An antibody Fv against a bacterial DUF1737 domain-containing protein

We began with an antibody Fv lying across a helical face of a bacterial DUF1737 domain-containing protein, with its heavy-chain loops reaching the neighbouring strands.

The target: MSTRVSFATIQTTLPGGDEDHYRLSQKVAERDQQLHDYGRHGYRLANTVTVAGTEFVTVIDTLTKEDD

The starting design: VH: EVQLLESGGGLVQPGGSLRLTCATSGFISSTDVLSWVRQAPGKGLEWVSSYDGNGGFTYYADSVKGRFTISRDNSKSTLSLHMNSLRAEDSALYFCAKSEQDPGNDLKTGSWGQGTLVTVSS VL: DIQMTQSPSTLSASVGDRVTITCRASQSKYTTVAWYQQKPGKAPKLLIYTVNKLYSGVPSRFSGSGSGTEFTLTISSLQPDDFATYYCQHRFFAIFTFGQGTKVEIK

Here is the predicted structure of the unmutated complex.
């Protein structure tokens, strides 16, 4: 009696430098827009992991939707 | 190498409908953004609509919302723009364009078709 | 909606001149700018994206700069191939807005 579940991924690359405040704010706003679009289609954020690199931080969001 | 070829332009009466098609060849990533951009004779560029391959979400300029519908058929490698309730101000050369991400997730719109002409006239 | 205003609308210049085109955004937040070149009867060509990143194959005499609400395209030494119309473009995600264009013509 299990519900079918769909998965989606959002990958966001954030700049690591302090002088990139406008770029950081833009990347966050774009991620917010993607989350909003998926949310309107029934997805929920299930988990977020970050991967620190030398020049970037990569944010990986996993989203789920219960399909009825 | 990606190539984009628009078709479906022509002469149509005000209030009419038209379907533009962009044939895409070469590799298209699921994270690419596909767009329609138009240019009226002697005028500047105007973005019309975008299709985001990630999630299949669509976006429209305010001037075309409710009248135009963008869609993609991945099995036929085509992007379409269904245009309804056409008006004289929709007359333009319509370009298909592709935006791809660089390693920092910054989009670059490097691929363009040559355009298909739409004329809305009585 | 963000608006992009280019200046000047038309610019007369000679080969070898340093040319600067300015684009101003109506808002300072979330502004990422690209620059395009277009010749009559042709599709636009990308020059610069993300304010200052040179697109592959574009000559290094083209450069972009700016922050906040003001962005510039600079051609360090104008060549005959550079007489064209130039557009700035704001991008937020998959939503785009073009400036009205700047025609660079021979003096």
């Amino acid at each position: 009696m299990s519900t079918r579940v769909s998965f989606a991924t959002i990958q966001t690359t954030l700049p690591g430098g302090d002088e990139d405040h406008y770029r950081l704010s833009q990347k966050v706003a774009e991620r917010d827009q993607q989350l909003h679009d998926y949310g309107r289609h029934g997805y929920r954020l299930a988990n977020t992991v970050t991967v620190a690199g030398t020049e970037f931080v990569t944010v990986i969001d996993t989203l789920t939707k219960e399909d009825d | 190498e990606v190539q984009l070829l628009e078709s479906g332009g022509g002469l149509v009466q005000p209030g009419g409908s038209l379907r533009l098609t962009c044939a895409t060849s070469g590799f298209i990533s699921s994270t690419d953004v596909l767009s329609w951009v138009r240019q009226a004779p002697g005028k500047g560029l105007e973005w019309v609509s975008s299709y985001d391959g990630n999630g299949g979400f669509t976006y429209y300029a305010d001037s075309v919302k409710g009248r135009f519908t963008i869609s993609r058929d991945n099995s036929k490698s085509t992007l379409s723009l269904h245009m309804n309730s056409l008006r004289a101000e929709d007359s333009a050369l319509y370009f298909c364009a592709k935006s791809e991400q660089d390693p920092g997730n910054d989009l670059k719109t490097g691929s363009w078709g040559q355009g298909t002409l739409v004329t809305v006239s009585s | 909606d963000i608006q992009m205003t280019q200046s000047p609308s038309t610019l007369s210049a000679s080969v070898g001149d340093r040319v600067t085109i300015t684009c101003r955004a109506s808002q300072s937040k979330y502004t990422t700018v690209a620059w395009y070149q277009q010749k009559p009867g042709k599709a636009p060509k990308l020059l610069i994206y993300t304010v200052n990143k040179l697109y592959s194959g574009v000559p290094s005499r083209f450069s972009g700069s700016g922050s906040g609400t003001e962005f510039t395209l600079t051609i360090s030494s104008l060549q005959p191939d550079d007489f064209a119309t130039y557009y700035c473009q704001h991008r937020f995600f998959a939503i785009f807005t073009f400036g009205q264009g700047t025609k660079v013509e021979i003096k």

Every structure and binding outcome here came from computation, and none from experiment. Numbering runs sequentially along each chain. HC and LC mark the antibody's heavy and light chains, and residues without either label belong to the target.

In CDR-H2, HC Asn54, HC Phe57 and HC Tyr59 gathered around Asp37, Tyr38 and His41. In CDR-H3, HC Asn105 held Thr13 on a strand, and HC Asp106 paired with Arg23 and Lys27. The light chain covered the helix between Ser25 and Gln34, largely with aromatic rings. Each step was compared with the template, the best design up to that point.

Step 1. We first tried HC G55D/LC R91T. HC Gly55 had grazed Tyr38, and LC Arg91, in CDR-L3, had formed a salt bridge with Glu30. Swapped into the template, the pair was predicted to impair binding severely. No reliable pose emerged, and the template stayed. A carboxylate near Asp37 may have been unwelcome, but either replacement could have been responsible.

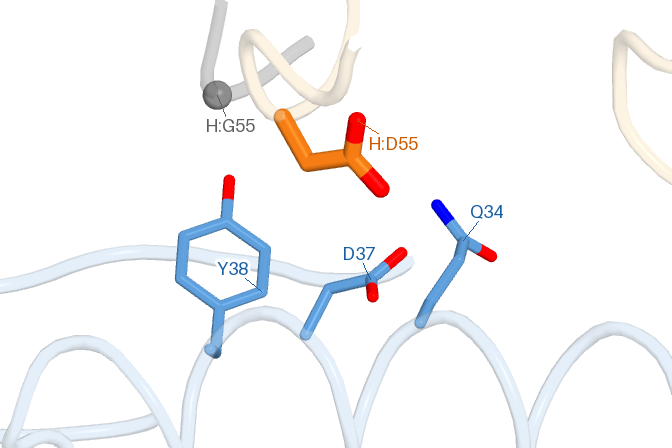
HC G55D, laid onto the earlier design's pose near Gln34, Asp37 and Tyr38, with the old side chain gray, the new one orange and target residues blue. The close-ups each come from a single predicted structure, whose polar contacts are dashed; only those that persist from model to model count as bonds in the text.

Step 2. Next came HC P103Y/LC R91Y, replacing a CDR-H3 proline that brushed Thr13 and the arginine paired with Glu30. Introducing them decreased the predicted affinity, so they were dropped. The complex could not be modelled confidently, leaving lost loop rigidity and crowding by the new rings as conjectures.

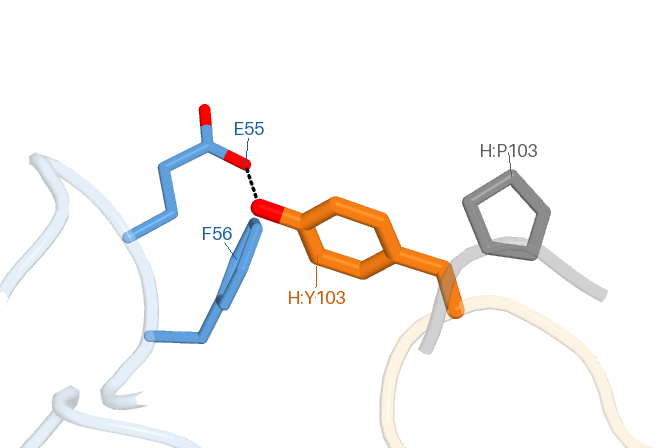
HC P103Y beside Glu55 and Phe56.

Step 3. In HC N54R/LC F93Y, the old asparagine had hydrogen-bonded to Tyr38, while the phenylalanine had rested on Gln34 and bonded to Glu30 through its backbone. Engineered into the template, these replacements roughly preserved predicted binding, and were not adopted. The arginine only skimmed Tyr38 and its surroundings. LC Tyr93 kept the backbone bond and lay against Glu30 and Gln34, apparently doing the old ring's job.

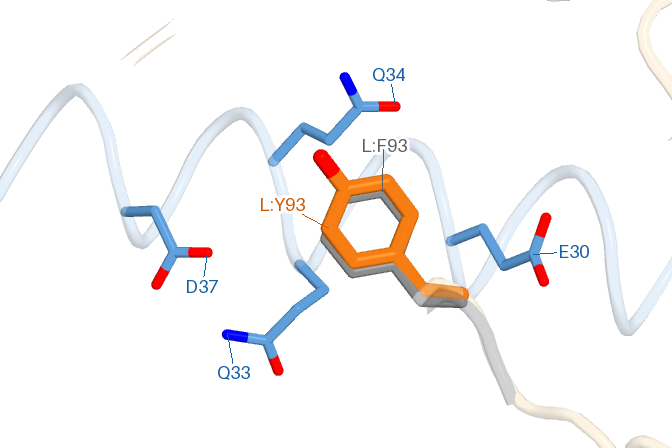
LC F93Y with Glu30, Gln33, Gln34 and Asp37.

Step 4. HC N54Q/F57Y altered both the hydrogen-bond partner of Tyr38 and the ring lying across Asp37, Tyr38 and His41. This change greatly impaired modelled binding and was discarded. There was no trustworthy pose to inspect. Since HC position 54 had just accommodated arginine, suspicion leaned toward the new hydroxyl at HC position 57.

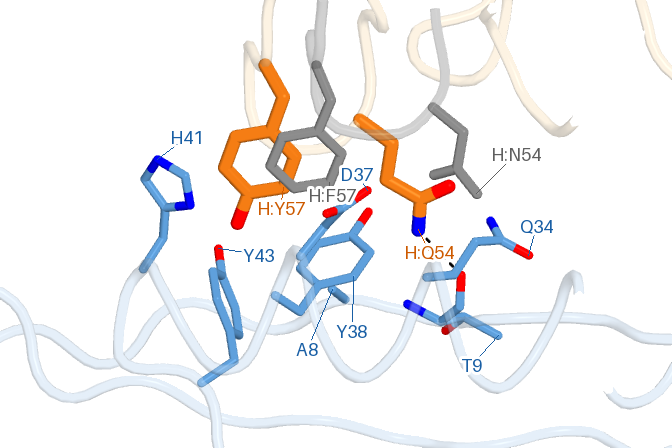
HC F57Y and HC N54Q amid Thr9, Asp37, Tyr38 and His41.

Step 5. HC Y59S/LC F92V replaced a tyrosine hydrogen-bonded to Asp37 and a phenylalanine covering Ala29, Glu30 and Gln33. Introducing the pair sharply decreased the computed affinity, and the template stood. No dependable pose was found. Both new side chains were much shorter, and probably could not reach as the rings had.

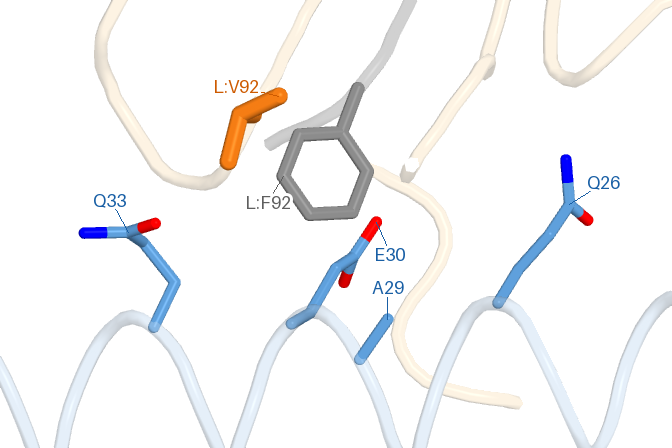
LC F92V facing Gln26, Ala29, Glu30 and Gln33.

Step 6. We then tried HC G104L/LC R91V. The glycine had bonded to Lys27 through its backbone, and the arginine had paired with Glu30. Together the replacements tightened predicted binding, and this became the template. HC Leu104 kept the backbone bond and added packing on Thr13 and Phe56. LC Val91 gave up the salt bridge but made a backbone hydrogen bond to Gln26, while LC Tyr30 left Ser25. Added nonpolar contact or a better-seated light chain could explain the gain. Evidently the salt bridge was dispensable.

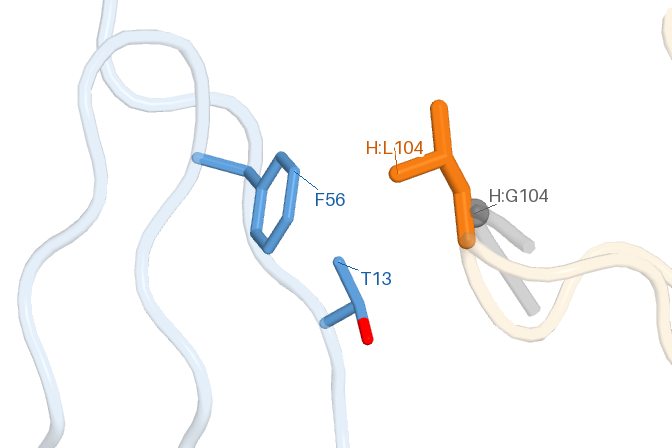
HC G104L next to Thr13 and Phe56.

Step 7. HC F57L/LC Y30I exchanged the ring on Asp37, Tyr38 and His41, along with a CDR-L1 ring on Gln26 and Ala29. Swapped into the template, the pair impaired predicted binding and was set aside. HC Leu57 retained the same partners, but LC Ile30 hardly reached Gln26, and LC Phe93 lost its bond to Glu30. New contacts from HC Asn54 and HC Asn105 seemingly could not compensate for a looser light chain.

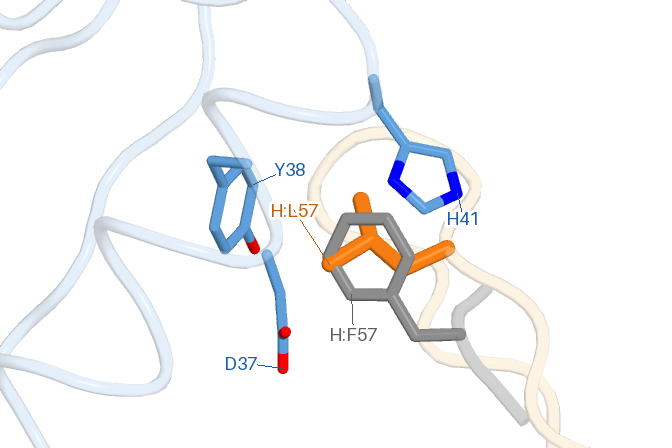
HC F57L with Asp37, Tyr38 and His41.

Step 8. In HC N54S/LC T31I, the asparagine had bonded to Tyr38, and the threonine's backbone to Tyr22. Introducing these decreased the expected affinity, so we kept the template. HC Ser54 now held Tyr38 through its backbone, while the backbone of LC Ile31 bonded to Tyr22 and Gln26. These contacts offered no clear explanation for the decline.

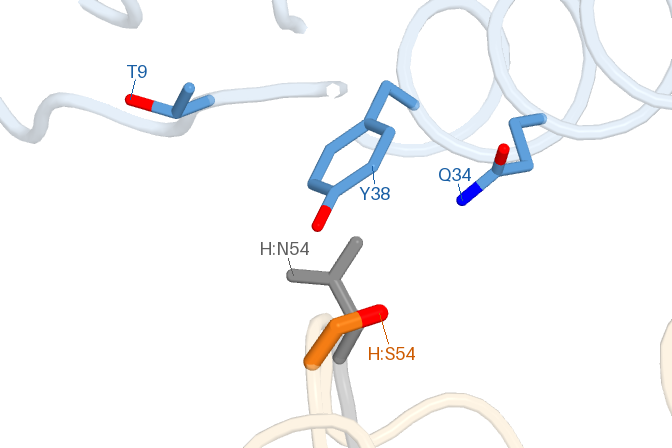
HC N54S near Thr9, Gln34 and Tyr38.

Step 9. HC D52H/G53L changed neighbouring CDR-H2 residues, neither in steady contact with the target. Engineered into the template, they tightened modelled binding and were carried forward. HC His52 merely brushed Gln34, and HC Leu53 made no lasting contact. However, HC Asn54 gained a hydrogen bond to the backbone of Thr9, and LC Tyr30 regained Ser25. The benefit was probably indirect, perhaps from reshaping the loop or removing a negative charge near an acidic stretch of helix.

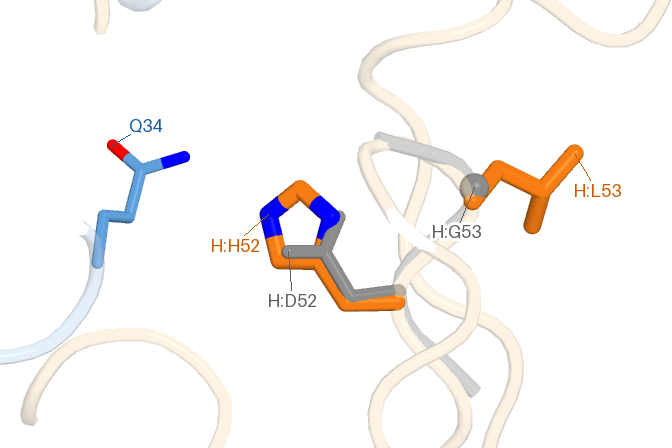
HC D52H and HC G53L near Gln34.

Step 10. HC L104G/LC F92Y replaced the leucine touching Phe56 and Lys27 and the ring over Ala29, Glu30 and Gln33. The change was predicted to impair binding heavily, and was not kept. HC Gly104 retained only the backbone bond to Lys27, and LC Tyr92 packed on Glu30 alone. LC Thr32 gained a bond to Gln26, but HC Asn105 lost one to Thr13. The added hydroxyl may have displaced the ring from its patch.

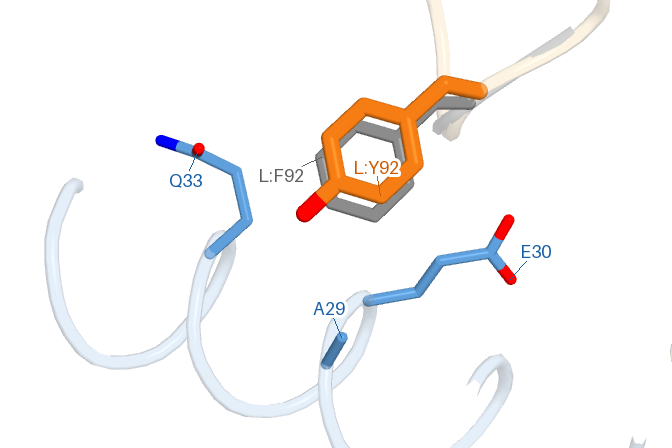
LC F92Y against Ala29, Glu30 and Gln33.

Step 11. HC T31D/L104G paired that same reversion with a change at a CDR-H1 threonine that had no steady contact. Introducing them left predicted affinity essentially unchanged, and the template remained. HC Asp31 made no lasting contact either, and HC Gly104 still bonded to Lys27. Packing on Phe56 therefore looked optional, which pointed to LC F92Y in step 10 and hinted that LC R91V had mattered in step 6.

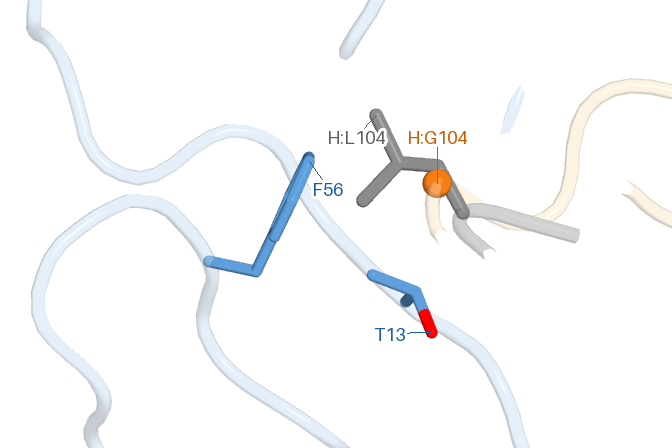
HC L104G beside Thr13 and Phe56.

Step 12. With HC F57I/LC F93E we revisited the ring on Asp37, Tyr38 and His41, and the one on Glu30, Gln33 and Gln34. These replacements loosened computed binding drastically and were rejected. HC Ile57 lost Asp37. LC Glu93 kept its packing but lost the backbone bond to Glu30 and placed a like charge beside it, so repulsion was a likely contributor. Hydrogen bonds from HC Gly55 to Tyr38 and HC Asn105 to Lys27 also disappeared.

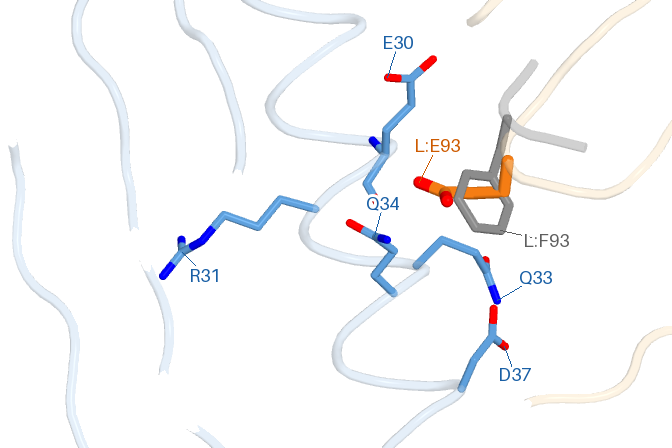
LC F93E among Glu30, Arg31, Gln33, Gln34 and Asp37.

Step 13. In HC N105M/LC T31V, the asparagine had hydrogen-bonded to Thr13 and Lys27, and the threonine's backbone to Tyr22. Swapped into the template, the pair did not appreciably alter predicted binding, and was not retained. HC Met105 kept the backbone bond to Lys27 and lay on Gln11 and Thr13, so packing plausibly stood in for polar contacts. Both LC Val31 and LC Ser28 let go of Tyr22, suggesting those bonds contributed little.

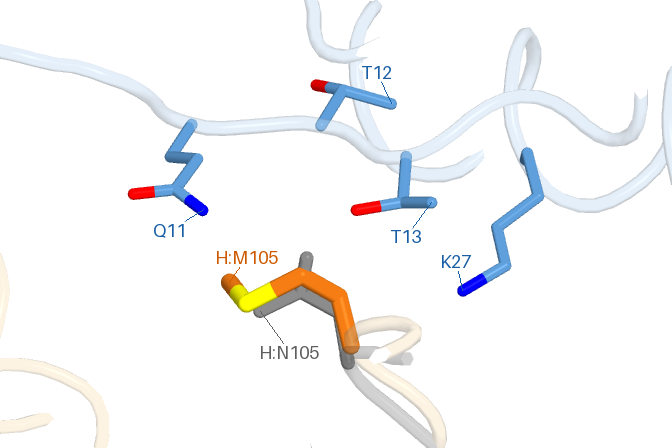
HC N105M with Gln11, Thr12, Thr13 and Lys27.

Step 14. HC Y59R/D106S replaced the tyrosine bonded to and packed on Asp37, and the aspartate bridging Arg23 and Lys27. Introducing them greatly decreased the modelled affinity, and the template stood. No credible pose resulted. Serine could not balance the basic pair, and arginine may have met repulsion from Arg40, though the effects could not be separated.

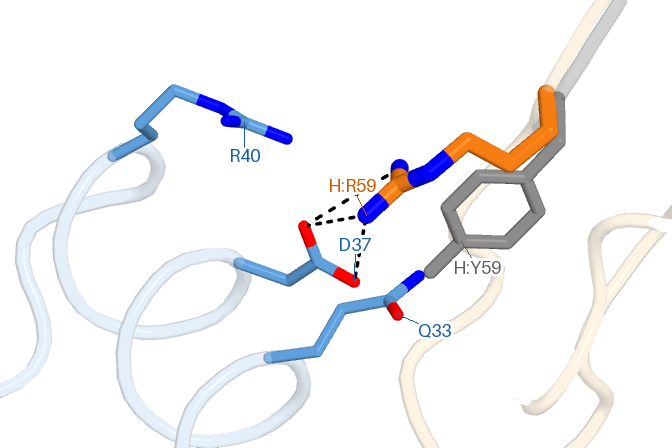
HC Y59R near Gln33, Asp37 and Arg40.

Step 15. HC L104T/LC K29Y changed the leucine touching Phe56 and Lys27, and a lysine that grazed Tyr22. The replacements preserved predicted binding at about the same level, leaving the template in place. HC Thr104 kept both contacts, while LC Tyr29 found no steady partner. Again, side-chain identity at HC position 104 seemed secondary.

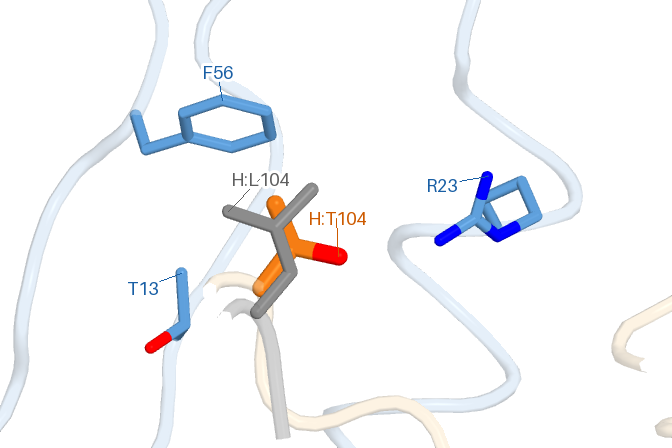
HC L104T with Thr13, Arg23 and Phe56.

Step 16. In HC G55Y/LC F93L, the glycine's backbone had bonded to Tyr38, and the ring had covered Glu30, Gln33 and Gln34. Swapped into the template, the pair badly impaired expected binding and was dropped. LC Leu93 kept all the old contacts. HC Tyr55 packed on Ala8 and Tyr38, but HC Asn54 lost its bonds to Thr9 and Tyr38, and HC Asn105 its bond to the Thr13 backbone. Bulk in place of glycine may have distorted the loop.

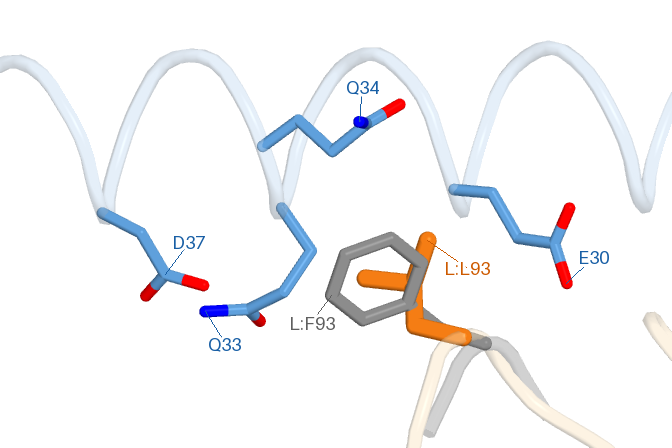
LC F93L facing Glu30, Gln33, Gln34 and Asp37.

Step 17. HC F57N/Y59W altered both CDR-H2 rings around Asp37, the first also touching Tyr38 and His41. Introducing them decreased predicted affinity steeply, so the template stayed. No convincing pose was obtained. Asparagine presumably offered too little packing surface, and tryptophan lacked the hydroxyl suited to Asp37.

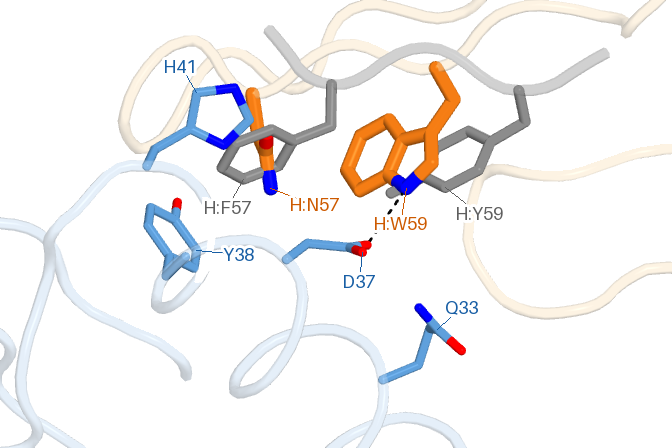
HC F57N and HC Y59W around Gln33, Asp37, Tyr38 and His41.

Step 18. HC N54V/LC F92H replaced the asparagine bonded to Thr9 and Tyr38, and the ring on Ala29, Glu30 and Gln33. Engineered into the template, they greatly loosened predicted binding and were discarded. HC Val54 barely reached Tyr38, and LC His92 lost Gln33. HC Asn105 picked up Gln11, but the backbone bonds from HC Gly55 to Tyr38 and LC Phe93 to Glu30 vanished. Both loops appeared less well seated.

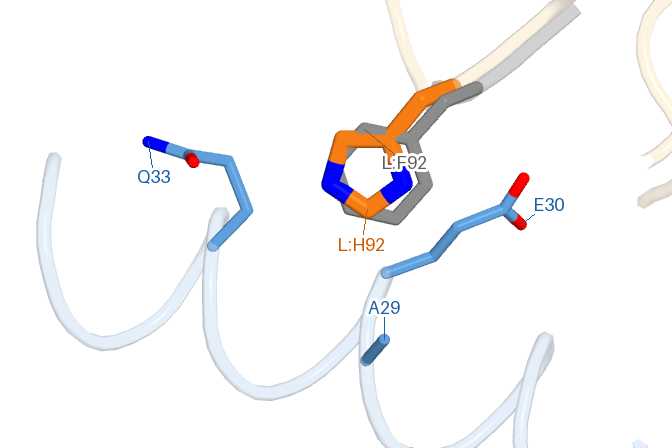
LC F92H with Ala29, Glu30 and Gln33.

The best design was thus the template from step 9, carrying HC D52H/G53L/G104L and LC R91V. It was predicted to bind far better than the start, with moderate confidence in the modelled interface.

The final design: VH: EVQLLESGGGLVQPGGSLRLTCATSGFISSTDVLSWVRQAPGKGLEWVSSYHLNGGFTYYADSVKGRFTISRDNSKSTLSLHMNSLRAEDSALYFCAKSEQDPLNDLKTGSWGQGTLVTVSS VL: DIQMTQSPSTLSASVGDRVTITCRASQSKYTTVAWYQQKPGKAPKLLIYTVNKLYSGVPSRFSGSGSGTEFTLTISSLQPDDFATYYCQHVFFAIFTFGQGTKVEIK

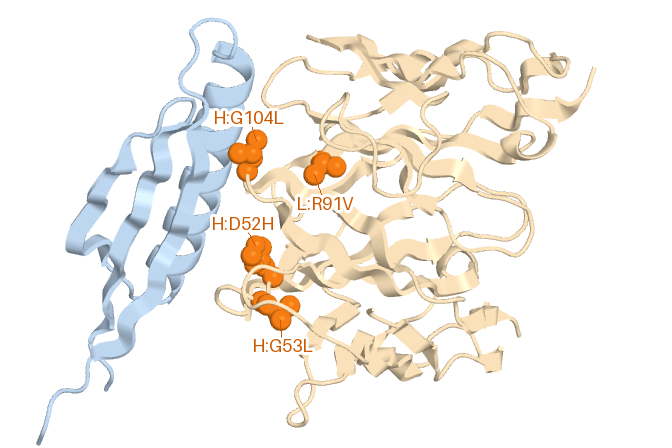
The whole final complex, with the target pale blue, the binder pale orange and side chains differing from the start as orange spheres.

So what did this target want? Because replacements came in pairs, each preference remained an inference. The predictions favored aromatic cover along the helix: LC Phe92 over Ala29, Glu30 and Gln33, an uncharged ring at LC position 93, LC Tyr30 near Gln26, HC Phe57 against Tyr38 and His41, and HC Tyr59 at Asp37. They favored HC Asp106 opposite Arg23 and Lys27, and HC Asn54 with HC Gly55 at Tyr38, supported by HC His52 and HC Leu53. Valine served at LC position 91 without a salt bridge. HC positions 104 and 105 tolerated different side chains while their backbones held Lys27. The predictions argued against shrinking the helix-facing rings, making LC Phe92 or HC Phe57 more polar, giving HC position 55 a side chain, or placing a negative charge beside Glu30.